# Variants of a minibinder against a bacterial YCII-related protein

The target was a bacterial YCII-related domain-containing protein.

Target sequence: MAEQPARPIRYVVIHKPGPAWQYGVDYRQQEGVGEHVQHYLKLHEQGKLQLGGPFLIPDVGGMMITTKEVSQEEIEAFAAADPAVRAGLLIYEVRPWMTAMEKES

Starting binder sequence: LPEWVKRMTLRESRQYYLSLYRAASRLATRAEDDSGAYSEAEKRELVRQAIRLQQLAARVYEDAIARTRARLGPEGAMEERKRVSRLPQ

Predicted structure:
Amino acid sequence: MAEQPARPIRYVVIHKPGPAWQYGVDYRQQEGVGEHVQHYLKLHEQGKLQLGGPFLIPDVGGMMITTKEVSQEEIEAFAAADPAVRAGLLIYEVRPWMTAMEKES
Amino acid sequence: LPEWVKRMTLRESRQYYLSLYRAASRLATRAEDDSGAYSEAEKRELVRQAIRLQQLAARVYEDAIARTRARLGPEGAMEERKRVSRLPQ
Repeated sequence: MAEQPARPIRYVVIHKPGPAWQYGVDYRQQEGVGEHVQHYLKLHEQGKLQLGGPFLIPDVGGMMITTKEVSQEEIEAFAAADPAVRAGLLIYEVRPWMTAMEKES
Repeated sequence: LPEWVKRMTLRESRQYYLSLYRAASRLATRAEDDSGAYSEAEKRELVRQAIRLQQLAARVYEDAIARTRARLGPEGAMEERKRVSRLPQ
């Protein structure tokens, strides 16, 4: 068997409504959503956020996808520090994701 | 999850979730302290403990949601989540 190269790994932060989320209220009107967005804009400005945004189904949440240089420890600590998470607006889960199929830009 | 957590109502699980997150927030705040009270190794451990509490809180809340959905069906569970979200903490 030929030796295979290391697989490309990114981390996906899945956000879901937490107990402070107000169901039936547009995500843009949720208390604390602005701080959530500003938190991930910092990751984006560092060149570490590849893609991020809400799902377009009400009351489902969204996801953030890291670039490949971000470690699991780094993104877990970052996600845990999110003011929206600390306030209970959102819950989060970090999943390793292998980008086996990626379109060249 | 312990059996006593699995017997919680959705409201009780929300209250327990919030208590775990308040505890996690206190740990995270100590890890941000710059007075010299904590070493860098101690700060990393505080962050790990805060993450552990947040993960436990998420499991507690999601388990309660799943049990509510099994009992009331998807639409009934959504109405219950709306009702509980309006209750004081």

All structures and outcomes described here were computed from models of the binding interface, and none was measured.

1. M78D left predicted binding essentially unchanged, and the starting design remained the incumbent. Met78, in the binder's fourth helix, had rested against target Tyr23, whereas the shorter, charged aspartate made no lasting contact. The methionine's contact with that ring therefore seemed to contribute little.

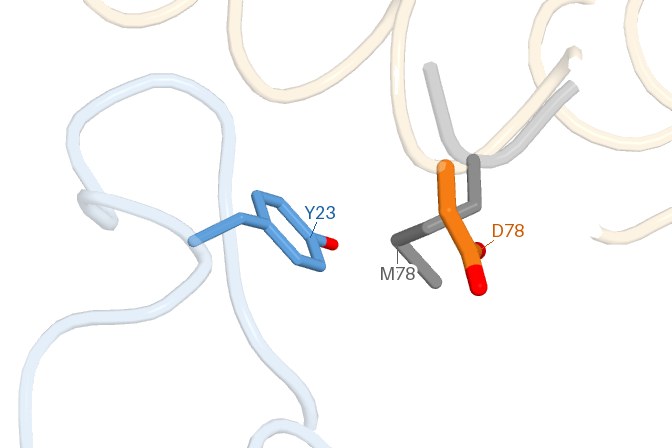
M78D beside target Tyr23, with the old side chain in gray, the new one in orange and the target in blue. Each close-up shows one of several predicted models, with close polar atoms joined by dashes; the discussion ignores those that don't recur across predictions.

2. I51L was predicted to destabilize the complex severely and was set aside. Ile51, in the binder's third helix, had packed against Glu76 and Ala80 on a target helix. The leucine variant could not be placed reliably on the target, so its contacts were unknown. Since the two side chains are hydrophobic isomers, the result suggested that shape mattered here.

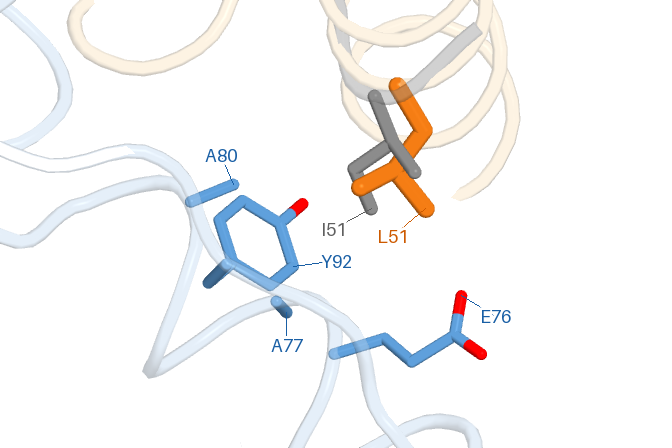
I51L with target Glu76, Ala77, Ala80 and Tyr92.

3. I51R/A58Q was expected to be a far weaker binder than the incumbent. In the third helix, binder Ile51 had met target Glu76 and Ala80, and binder Ala58 had met target Ile91. No dependable binding arrangement emerged for the variant. Longer, polar side chains may have fitted poorly at these packing sites, but the loss could not be assigned to either edit.

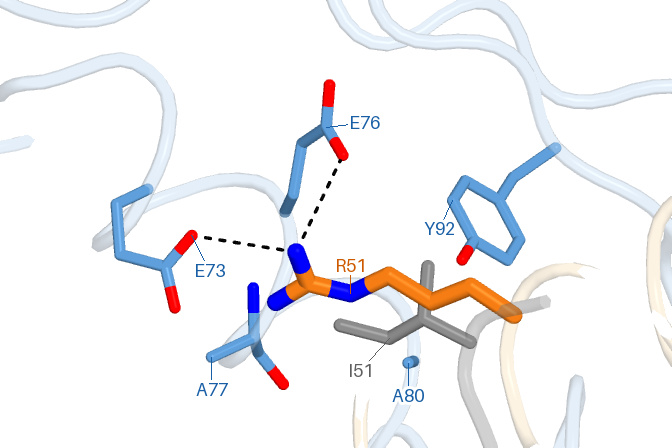
I51R with target Glu73, Glu76, Ala77, Ala80 and Tyr92.

4. With E62H, predicted binding was reduced. Glu62, in the binder's third helix, had formed a salt bridge with target Lys16 and leaned against target Ile91, both on strands. Histidine held neither contact. Being mostly uncharged at neutral pH, it was probably a poor substitute for a carboxylate facing a lysine.

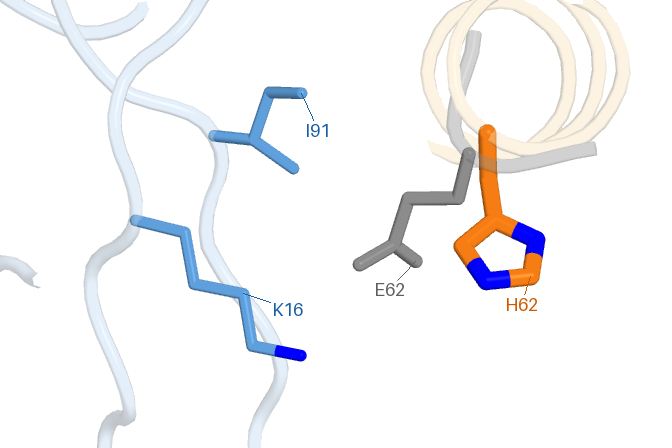
E62H alongside target Lys16 and Ile91.

5. Y61S was predicted to be highly damaging. The ring of Tyr61, in the binder's third helix, had covered Gly18 and Pro19 in a target loop, and with serine the binder's position on the target became uncertain. Glycine and proline offer a surface on which an aromatic ring can lie closely, and serine was presumably too small to cover it.

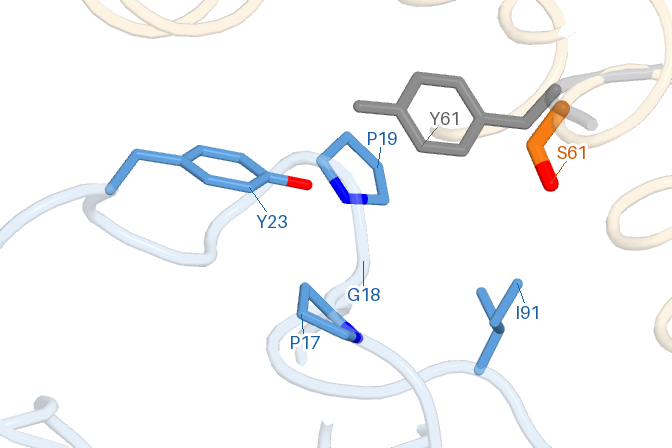
Y61S, superimposed on the incumbent's pose, with target Pro17, Gly18, Pro19, Tyr23 and Ile91.

6. Q55S was predicted to be tolerated, without displacing the incumbent. Gln55, in the binder's third helix, had only grazed target Glu76, and serine had no consistent partner. A salt bridge appeared elsewhere, between binder Arg48 and target Glu73, but brought no evident net benefit. The glutamine appeared to be peripheral to the interface.

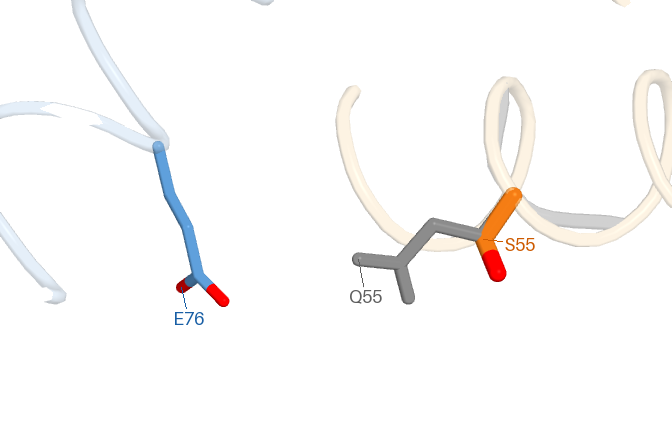
Q55S shown with target Glu76.

7. For T29R/E62W, the prediction was a less stable complex, and neither edit was kept. Thr29, in the binder's second helix, had brushed target Arg86, while arginine in its place found no stable contact. Binder Trp62 packed against target Lys16 and Ile91 but could not form the glutamate's salt bridge. Loss of that charge pair was a plausible cause, as with E62H, although a new positive charge near target Arg86 might also have contributed.

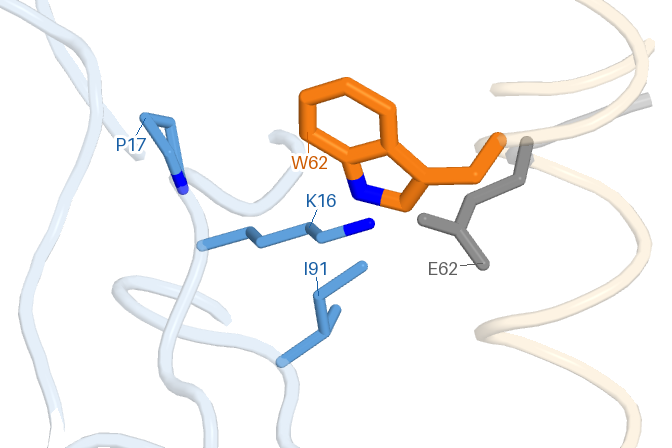
E62W with target Lys16, Pro17 and Ile91.

8. Y21H/Y61W was expected to be a far stronger binder and became the incumbent. In the second helix, binder Tyr21 had packed against target Val85 and Arg86. Histidine stayed against Val85 and added a hydrogen bond to its backbone. Binder Trp61 covered target Gly18 and Pro19 as tyrosine had, but with a broader ring system. Elsewhere, binder Gln55 gained hydrogen bonds to the backbone and side chain of target Tyr92, and binder Arg14 lost its bond to the backbone of target Pro19. The histidine's polar contact, the larger aromatic face or both could have supplied the gain, since neither edit was tried alone.

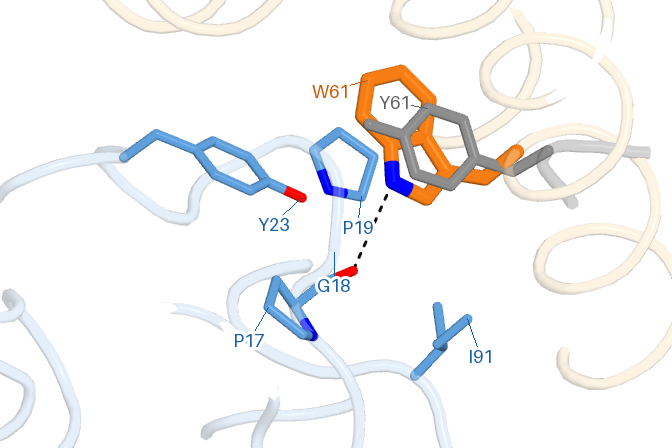
Y61W with target Pro17, Gly18, Pro19, Tyr23 and Ile91.

9. I51L, now made on the new incumbent, sharply reduced predicted binding. Leucine retained the contact with target Ala80 but not that with Glu76. Binder Val47 also parted from target Ala77, and binder Gln55 lost its hydrogen bonds to target Tyr92. New bonds from binder Arg14 and Tyr17 to the target backbone, at Pro19 and Leu90 respectively, did not compensate. Together with variant 2, this suggested that isoleucine, which branches closer to the backbone, seated the binder on the target helix in a way leucine could not.

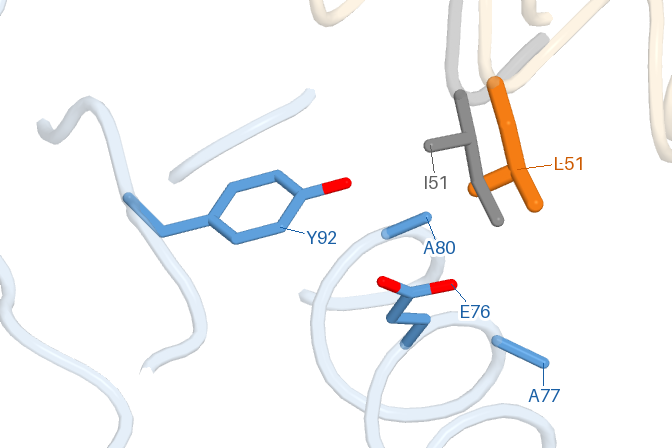
I51L in the Y21H/Y61W background, with target Glu76, Ala77, Ala80 and Tyr92.

10. Q55K made no appreciable difference to predicted binding and was not carried forward. Binder Gln55 had packed against target Tyr92 and hydrogen-bonded to its backbone and side chain. Lysine instead formed a salt bridge with target Glu76. Either the two arrangements were of similar value or neither mattered much, as can happen when polar groups are about equally well satisfied by water.

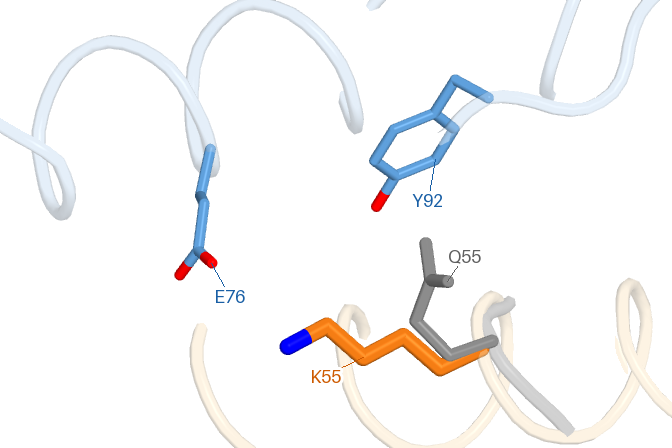
Q55K alongside target Glu76 and Tyr92.

11. M78I was predicted to be tolerated, and the incumbent kept its methionine. Isoleucine lay against target Tyr23 just as methionine had. Because neither preserving this contact nor losing it with aspartate had shifted the outcome, binder position 78 appeared to place few demands on its side chain.

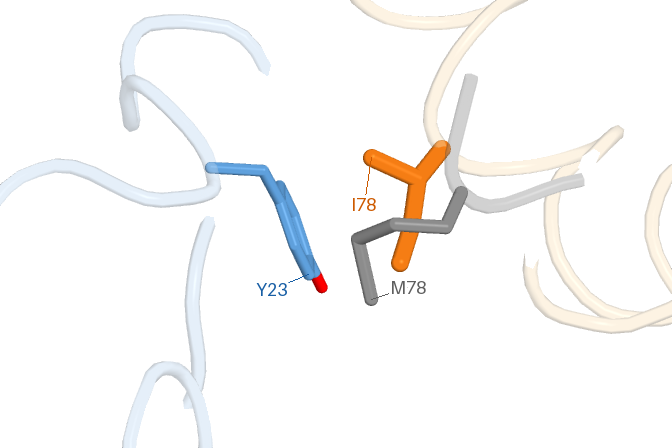
M78I shown with target Tyr23.

12. E62F/S85Y was predicted to destabilize the complex greatly. Binder Phe62 touched target Lys16 and Ile91 but gave up the salt bridge. In the fourth helix, binder Ser85 had only skimmed target Pro19, Trp21 and Gln22, whereas tyrosine packed against Ala20 and Gln22 of that loop and hydrogen-bonded to the latter. Meanwhile, binder Gln55 lost its bonds to target Tyr92, and binder Ala58 left target Ile91. The result agreed with the earlier replacements of Glu62, although the bulky tyrosine could have shared responsibility despite its new contacts.

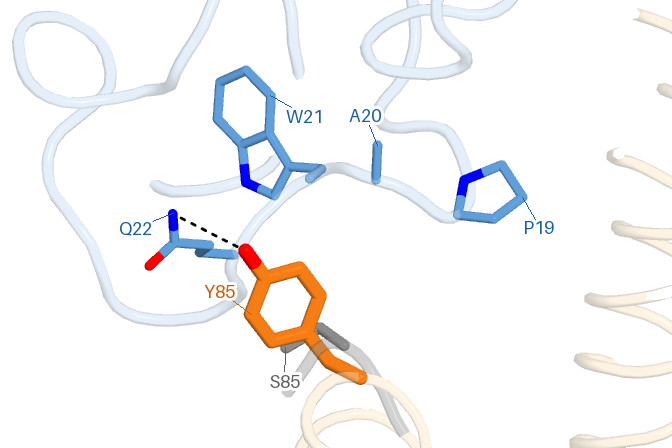
S85Y with target Pro19, Ala20, Trp21 and Gln22.

13. R44K/Q54F gave what was expected to be a much weaker binder. Both edits lay in the third helix. Binder Arg44 had made only marginal contact with target Glu73, and lysine made none that persisted. Binder Gln54 had packed against target Ala80 and Tyr92, hydrogen-bonding to the backbone of the former and the side chain of the latter, while phenylalanine kept only the packing on Ala80. Binder His21 gained a bond to the backbone of target Arg86, and binder Ile51 reached target Ala77. A poorly accommodated ring seemed a likely cause, but the two edits were not separated.

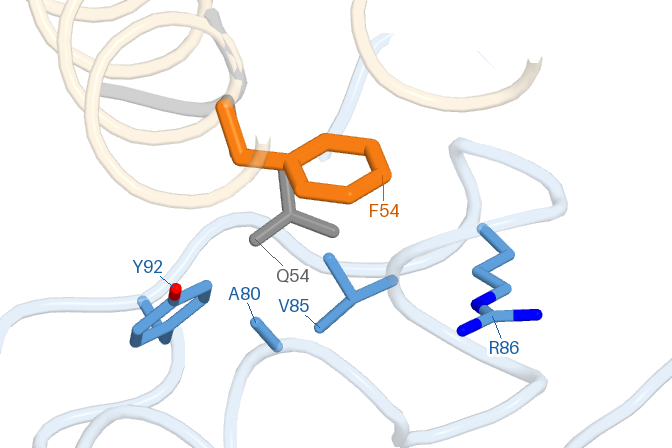
Q54F with target Ala80, Val85, Arg86 and Tyr92.

14. Under Q54Y, predicted binding fell steeply. Tyrosine, like phenylalanine, met only target Ala80, and its hydroxyl restored none of the glutamine's hydrogen bonds. Binder His21 again bonded to the backbone of target Arg86, but binder Tyr17, His21 and Ile51 lost their packing on target Ile91, Val85 and Ala80, respectively. Losses spread over two binder helices suggested that an aromatic ring was too bulky for this site and disturbed the surrounding fit.

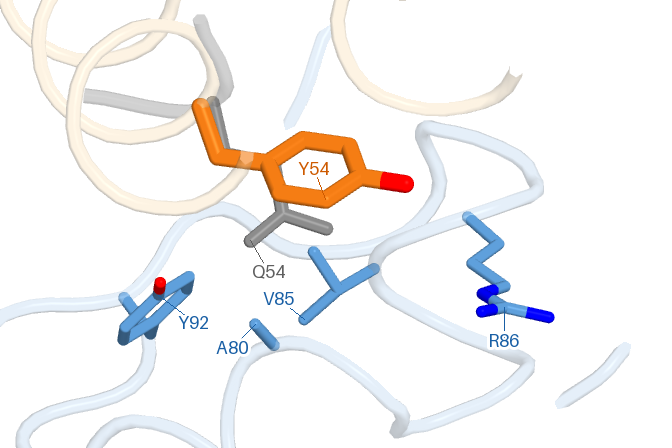
Q54Y with target Ala80, Val85, Arg86 and Tyr92.

15. Q54T left predicted binding about the same, so the incumbent stood. Threonine also kept only the packing on target Ala80. Binder Tyr17 gained hydrogen bonds to the backbones of target Val85 and Leu90, and binder Leu18 met target Ala87. In exchange, binder His21 lost its bond to target Val85, binder Glu32 its salt bridge with target Arg86, and binder Val47 its contact with target Ala77. The glutamine's hydrogen bonds thus appeared replaceable, which pointed to size as the difficulty with the aromatic residues.

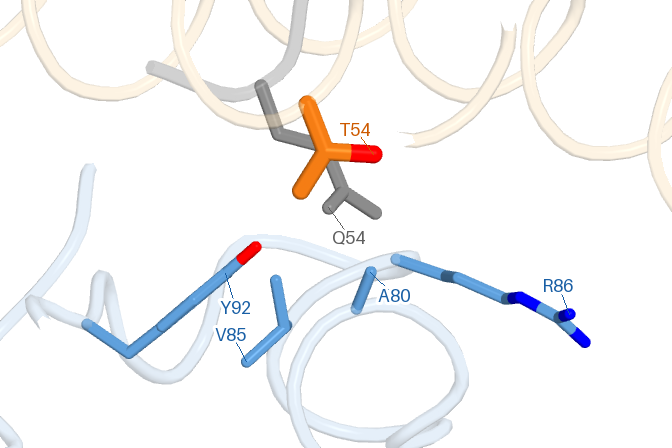
Q54T with target Ala80, Val85, Arg86 and Tyr92.

16. W61V was predicted to be severely damaging. Where binder Trp61 had lain across target Gly18 and Pro19, valine scarcely reached Pro19, and the hydrogen bonds from binder Gln55 to target Tyr92 disappeared as well. Hydrophobic character alone was apparently insufficient. The results with serine, valine, tyrosine and tryptophan were all consistent with a need for a broad, flat ring against this loop.

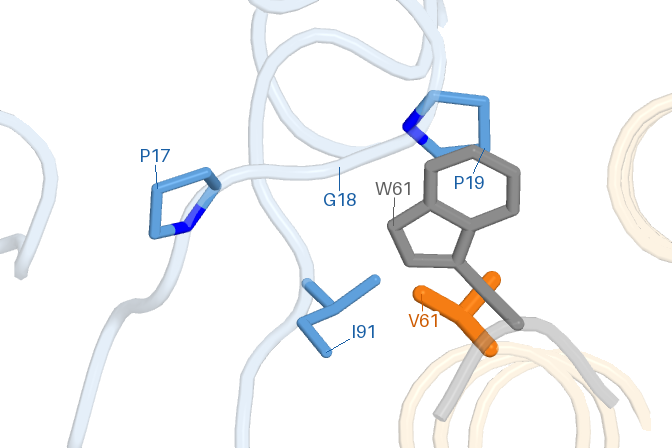
W61V with target Pro17, Gly18, Pro19 and Ile91.

17. A28L improved predicted binding and joined Y21H/Y61W in the incumbent. Ala28, in the binder's second helix, had hardly reached target Arg86, whereas leucine packed against it. The same arginine gained hydrogen bonds from the backbone and side chain of binder Ser25 and from binder Thr29, while binder Gln55 lost its bonds to target Tyr92. Arginine has a nonpolar stem beneath its charged tip, and leucine may have braced it in a position suited to these polar partners.

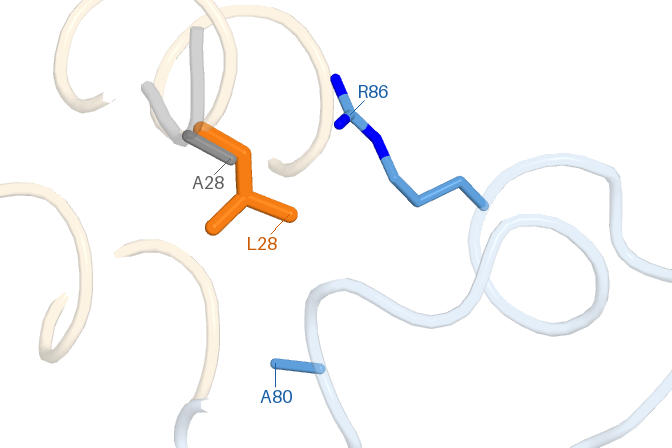
A28L alongside target Ala80 and Arg86.

18. Y17A was predicted to stabilize the complex greatly and was kept. Tyr17, in the binder's second helix, had contacted target Pro19, Gly88 and Ile91, of which alanine retained only Pro19. However, binder Arg14 regained its hydrogen bond to the backbone of target Pro19, and binder Leu18 settled against target Pro19 and Ala20. Binder His21 lost its packing on target Arg86, binder Arg48 a salt bridge with target Glu73, and binder Trp61 a bond to the backbone of target Pro17. Removing the ring may have let the helix fit the loop more comfortably, though the contacts alone did not explain so large a gain.

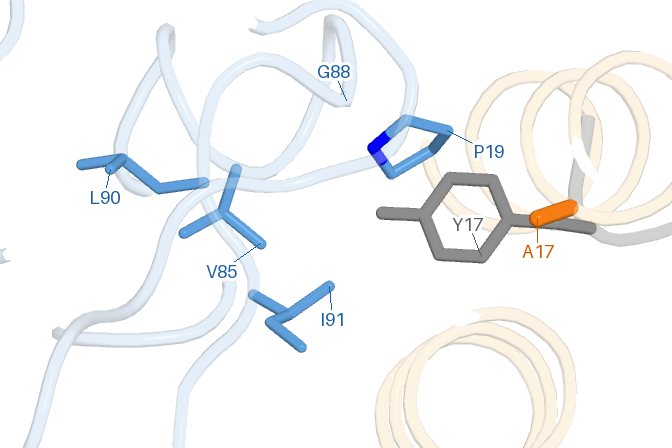
Y17A with target Pro19, Val85, Gly88, Leu90 and Ile91.

The best design overall was Y17A/Y21H/A28L/Y61W. Its interface was modelled with confidence, and it was expected to be a far stronger binder than the starting design.

Final binder sequence: LPEWVKRMTLRESRQYALSLHRAASRLLTRAEDDSGAYSEAEKRELVRQAIRLQQLAARVWEDAIARTRARLGPEGAMEERKRVSRLPQ

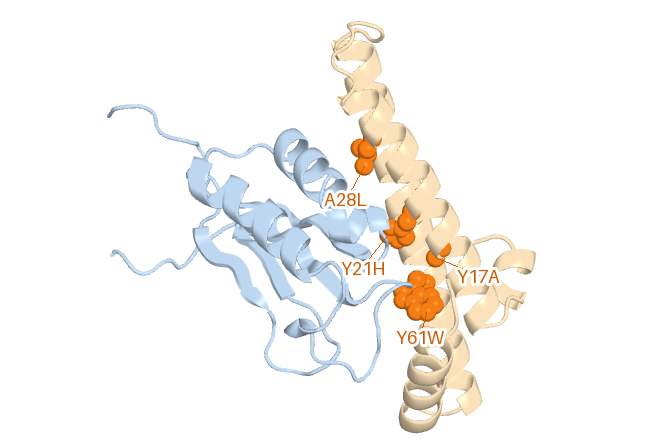
The whole final complex, with the target in pale blue, the binder in pale orange and the side chains changed by Y17A/Y21H/A28L/Y61W as orange spheres.

At the target's Gly18 and Pro19, the predictions favored a broad aromatic side chain at binder position 61, with alanine rather than tyrosine at position 17. At target Val85 and Arg86, they favored leucine at binder position 28, accompanied by the polar Ser25, Thr29 and Glu32, and a backbone-bonding histidine at position 21, although His21 and Trp61 were introduced only as a pair. Along the binder's third helix, they favored isoleucine at 51 against target Glu76 and Ala80, a polar residue of modest size such as glutamine or threonine at 54, and glutamate at 62 opposite target Lys16. Binder positions 55 and 78 accepted every replacement tried. The choices predicted to be worth avoiding in the binder were small side chains at 61, aromatic rings at 54, loss of the negative charge at 62, and even the conservative exchange of isoleucine for leucine at 51.